The target is a sterol carrier protein from Bacillaceae.

Target sequence: MSIHEKLTRLVEAMNSNPTHLSSLNAFYGFEIKDQEENYSVKFEQNRVELLEELIENTDCTLRLKGKHLEELIDGTLNATSAFMMGKIKVDGDLTLALKLQNILKEYRQ

Starting binder sequence: NLRGHIMTKEDIQERIRELGFESFEEAKEASKDAGEEGLAPMYIFLVEVVLGLPYSDATASRIINRAGDLARQDPMKAFDEVLRAIEEASQ

All structures and shifts in binding described here were predicted by computation, and none was checked by experiment.

## Step 1: A71I

A71, in the binder's fourth helix, grazed the target's M84. With A71I, predicted binding was much weaker, and the complex could not be modelled reliably. A branched side chain may not have fitted where alanine did. The starting design remained the incumbent, the best design so far.

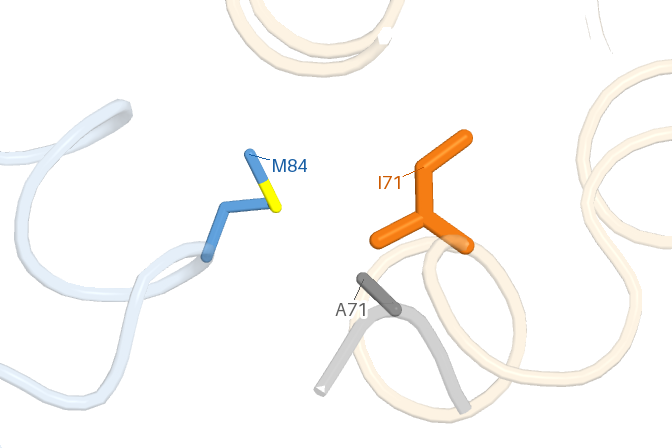
A71I beside the target's M84, with the old side chain gray, the new one orange and target residues blue. Dashes in these pictures mark polar contacts in a single prediction; a bond that most other predictions lack is treated as absent in the text.

## Step 2: I64L

I64, also in helix 4, lay against the target's F83 and L94. The change to leucine was predicted to be harmless, though with no clear gain, so it was not kept. L64 retained the L94 contact but lost F83. A hydrophobic side chain of the same size apparently served about as well.

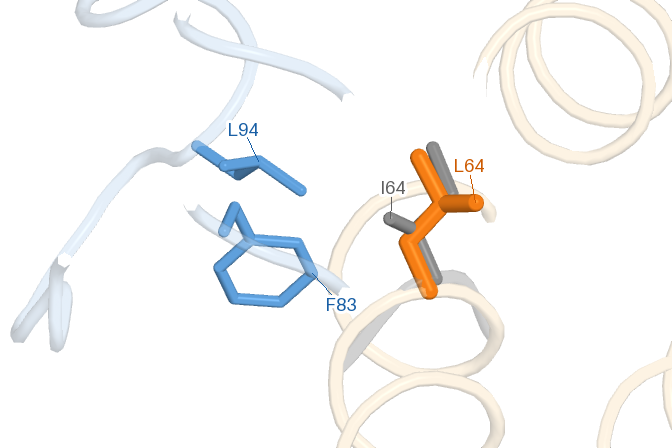
I64L with the target's F83 and L94.

## Step 3: Y43L and G68Y

Y43, in helix 3, rested on the target's M84 and M85, while G68, in helix 4, brushed F83 and M84. Together, Y43L and G68Y were expected to reduce affinity sharply and were dropped. No dependable binding arrangement emerged. Either the loss of a ring that suited methionine or crowding at the former glycine could have been responsible.

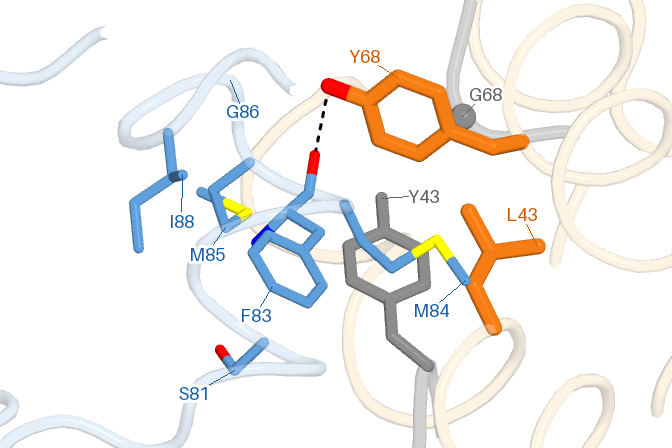
Y43L and G68Y near the target's F83, M84 and M85.

## Step 4: R72Y

R72, in helix 4, hydrogen-bonded to the backbone of the target's F83 and leaned on M85 and G86. R72Y was predicted to weaken binding greatly and was discarded. The binder's placement became uncertain. Tyrosine probably could not reproduce arginine's flexible reach and hydrogen-bonding geometry.

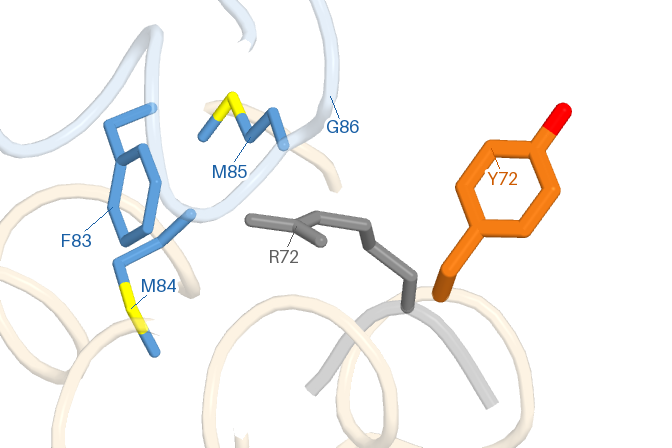
R72Y with the target's F83 through G86.

## Step 5: L39I

L39, in helix 3, made slight contact with the target's M85. Predicted binding was far weaker with L39I, so leucine stayed. The variant had no trustworthy bound model. So faint a contact does not explain the result, though branching nearer the backbone may have disturbed the binder's own packing.

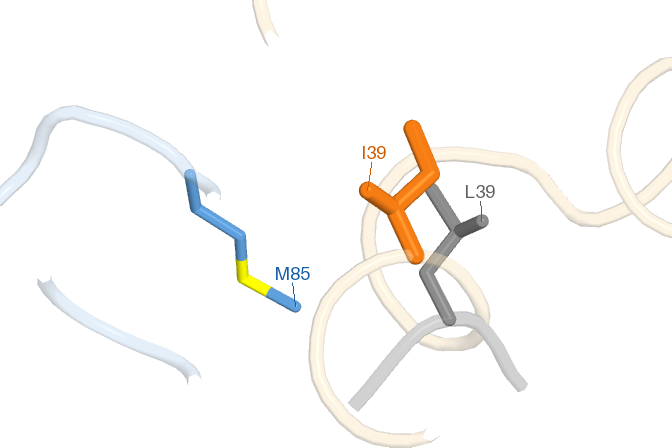
L39I near the target's M85, with the variant laid onto the earlier design's pose.

## Step 6: A67V and A78L

The binder's A67, in helix 4, and A78, in helix 5, both skimmed the target's M84. The pair A67V and A78L was predicted to be very harmful and was set aside. The complex could not be modelled with confidence. Both changes added bulk, and either might have narrowed the space for M84.

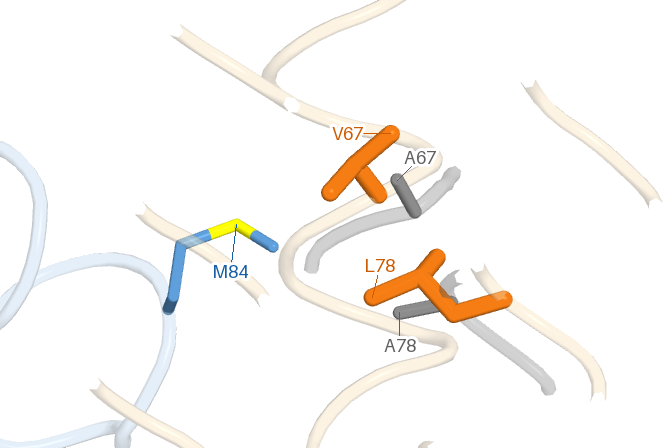
A67V and A78L around the target's M84, with the variant laid onto the earlier design's pose.

## Step 7: L2Y and I64T

L2, in the binder's N-terminal loop, contacted the target's L98, and I64 met F83 and L94. L2Y with I64T was expected to reduce affinity greatly, and neither was kept. No reliable placement was found. Unlike the leucine of step 2, threonine was smaller and polar, plausibly a poor match for this hydrophobic patch, but L2Y could also have contributed.

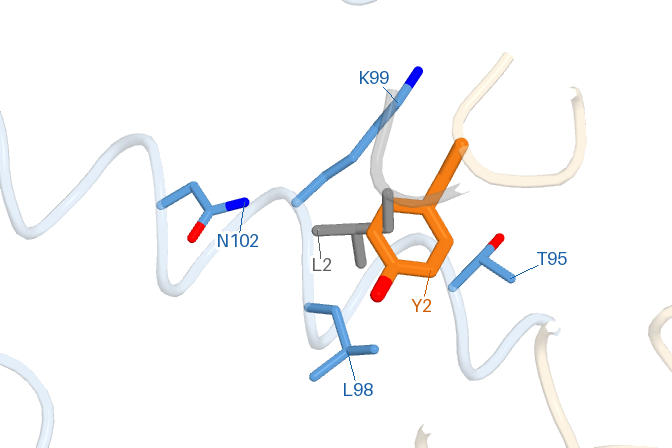
L2Y near the target's T95, L98, K99 and N102.

## Step 8: L39M and R72A

L39 lightly touched the target's M85, and R72 bonded to the F83 backbone. Combining L39M and R72A made predicted binding much weaker, and the incumbent stood. The bound arrangement was unresolved. Alanine could not supply arginine's hydrogen bond, although the share due to L39M was unknown.

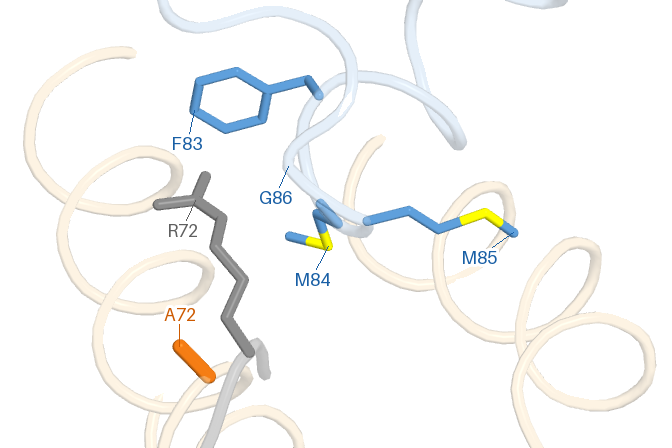
R72A with the target's F83 through G86.

## Step 9: A40L and L51Q

In helix 3, A40 grazed the target's S81 and M85, and L51 grazed T95 and L98. A40L plus L51Q was predicted to weaken binding severely and was rejected. The model gave no credible complex. Crowding at position 40 or lost hydrophobic packing at 51 could each account for this.

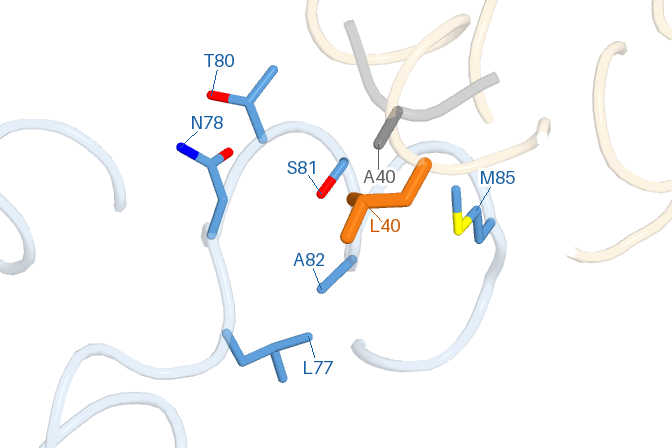
A40L near the target's T80, S81 and M85, with the variant laid onto the earlier design's pose.

## Step 10: S61T

S61, in helix 4, made only glancing contact with the target's D93 and L94. S61T was predicted to be helpful, and this variant became the incumbent. T61 settled against L94, suggesting that its extra methyl group added hydrophobic contact while the hydroxyl was preserved.

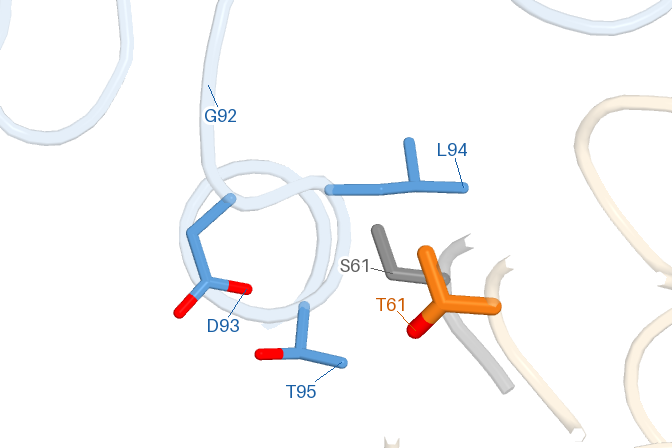
S61T with the target's G92 through T95.

## Step 11: A40G and R72K

A40 lay at the edge of the target's S81 and M85, and R72 engaged F83, M85 and G86. With A40G and R72K, predicted binding was far weaker than the incumbent's, so both were dropped. The binder could not be placed reliably. Lysine kept the charge but lacked arginine's broad guanidinium group, and glycine may have loosened helix 3.

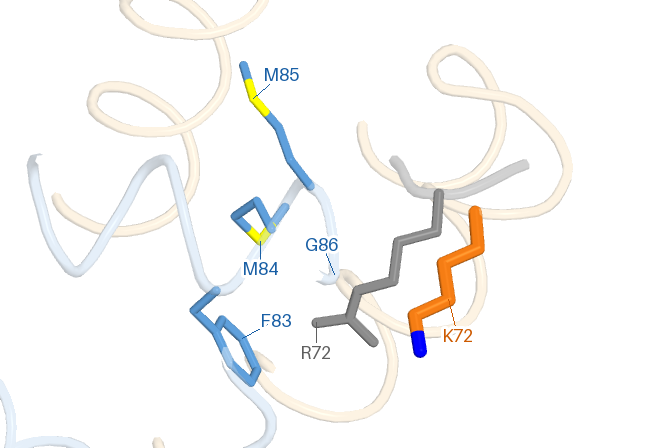
R72K with the target's F83 through G86.

## Step 12: E36D and A67Y

E36, in helix 3, lay against the target's M85 and formed a salt bridge with K87, while A67 brushed M84. E36D with A67Y was expected to reduce affinity substantially and was not adopted. No convincing complex resulted. The shorter aspartate may have fallen short of K87, or tyrosine may have crowded M84.

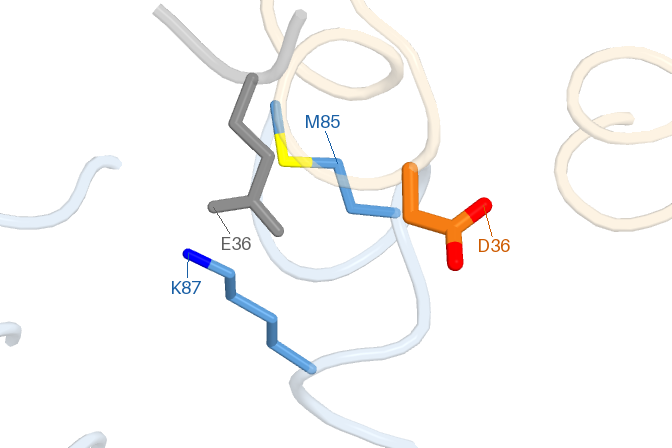
E36D near the target's M85 and K87, with the variant laid onto the earlier design's pose.

## Step 13: I44N

I44, in helix 3, rested against the target's N78 and T80. I44N was predicted to be very harmful, and isoleucine stayed. N44 hydrogen-bonded to T80 and the S81 backbone, while the binder's R72 lost contact with the target's G86. The new bonds apparently did not repay the lost packing, perhaps because burying an amide strips it of water.

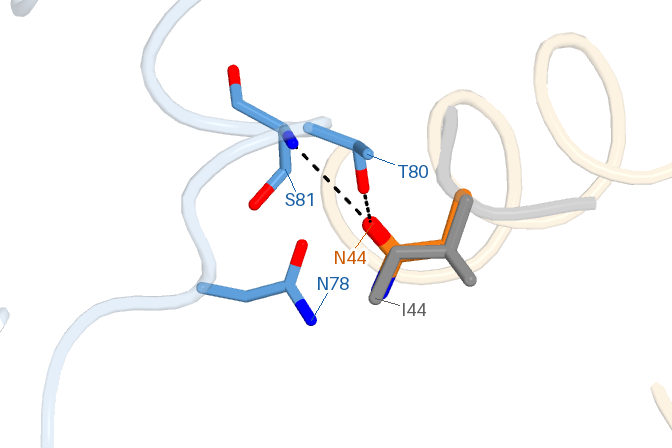
I44N with the target's N78, T80 and S81.

## Step 14: I44L and R72K

I44 met the target's N78 and T80, and R72 bonded to the F83 backbone beside M85 and G86. Predicted binding was much weaker with I44L and R72K, leaving the incumbent in place. L44 only skimmed its partners, K72 merely grazed G86 without the hydrogen bond, and the binder's L2 came off the target's L98. Keeping hydrophobicity and charge seemed insufficient when shapes differed, though the two effects were not separated.

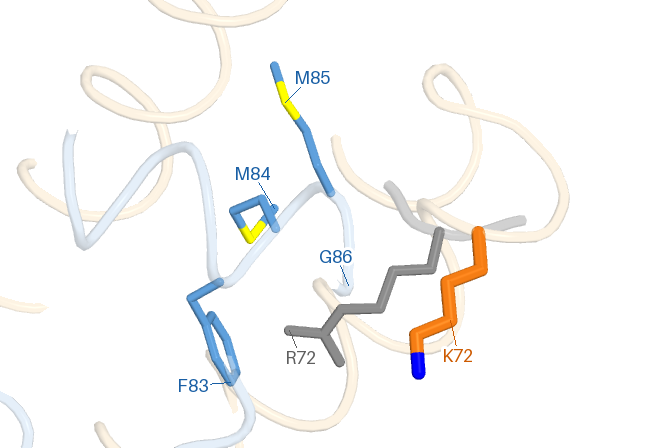
R72K beside the target's F83 through G86.

## Step 15: V47N and R72V

V47, in helix 3, nestled against the target's T80 and M84, while R72 reached the F83 backbone. V47N and R72V together were predicted to weaken binding greatly and were discarded. The binder's position was left uncertain. One change set a polar amide against methionine and the other removed a hydrogen-bond donor, so either could have mattered.

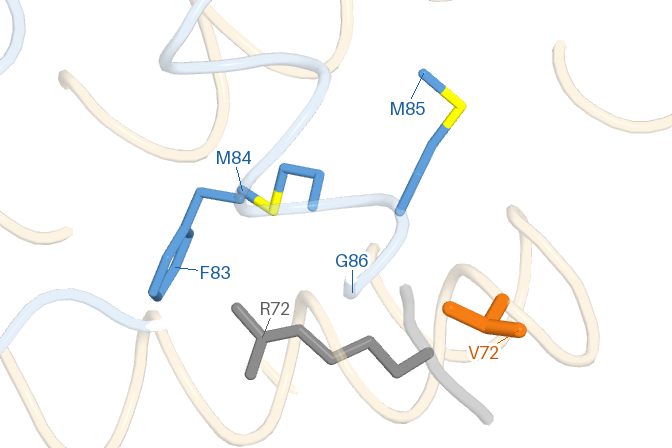
R72V with the target's F83 through G86.

## Step 16: T61S and N65H

In helix 4, T61 lay against the target's L94, and N65 lightly touched F83 and L94. T61S with N65H was expected to enhance affinity, and the variant became the incumbent. S61 now hydrogen-bonded to the L94 backbone. H65 fitted against F83, V90 and L94 and bonded to the G92 backbone.

Because T61S undid step 10, this design differed from the start only by N65H, which isolated histidine's benefit over the starting design. Its ring probably suited this site by covering hydrophobic side chains while offering a polar nitrogen to the adjacent loop.

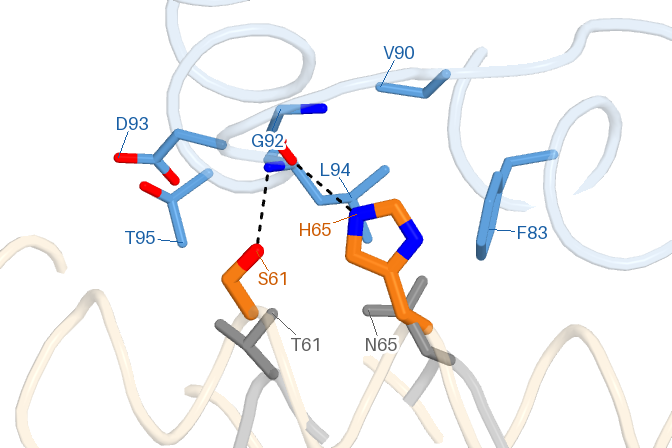
T61S and N65H with the target's F83, V90, G92 and L94.

## Step 17: E36L and R72Y

E36 contacted the target's M85 and paired with K87, while R72 bonded to the F83 backbone and rested on M85. E36L with R72Y made predicted binding far weaker, and neither was kept. No reliable complex was obtained. Leucine could not form the salt bridge, but R72Y alone had been predicted to be very harmful in step 4, so the cost of E36L remained unknown.

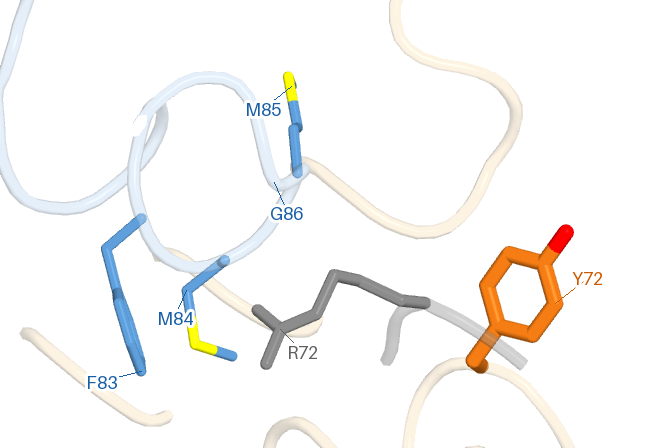
R72Y near the target's F83 through G86, with the variant laid onto the earlier design's pose.

## The resulting design

The best design overall came from step 16 and carried N65H as its only net change. Its interface was modelled with confidence, and its predicted binding was much stronger than at the start.

Final binder sequence: NLRGHIMTKEDIQERIRELGFESFEEAKEASKDAGEEGLAPMYIFLVEVVLGLPYSDATASRIIHRAGDLARQDPMKAFDEVLRAIEEASQ

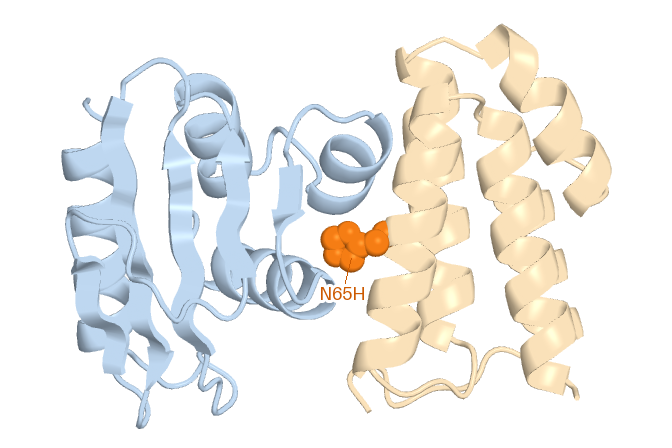
The final complex, with the target pale blue, the binder pale orange and the side chain that differs from the start as orange spheres.

## What this target wants

The predictions favored a close fit around the target's F83, M84, M85 and L94. On binder helix 3, Y43 and V47 supplied aromatic and aliphatic packing around the methionines, and E36 supplied a negative charge for the target's K87, although none of these was changed alone. Position 44 favored isoleucine against the target's N78 and T80. In the binder's N-terminal loop, L2 ended up against the target's T95 and K99.

On helix 4, the predictions favored a small hydroxyl-bearing residue at 61, isoleucine or leucine at 64, histidine at 65 and arginine at 72. Residues 61, 65 and 72 all hydrogen-bonded to the target's backbone in the final model, and every variant lacking R72 had much weaker predicted binding.

The predictions argued against polar replacements for hydrophobic contacts and against added bulk at binder positions 40, 67, 68, 71 and 78, though only 44 and 71 were isolated as examples. They also favored leaving L39 alone. A faint contact with this target did not necessarily mean there was room to grow.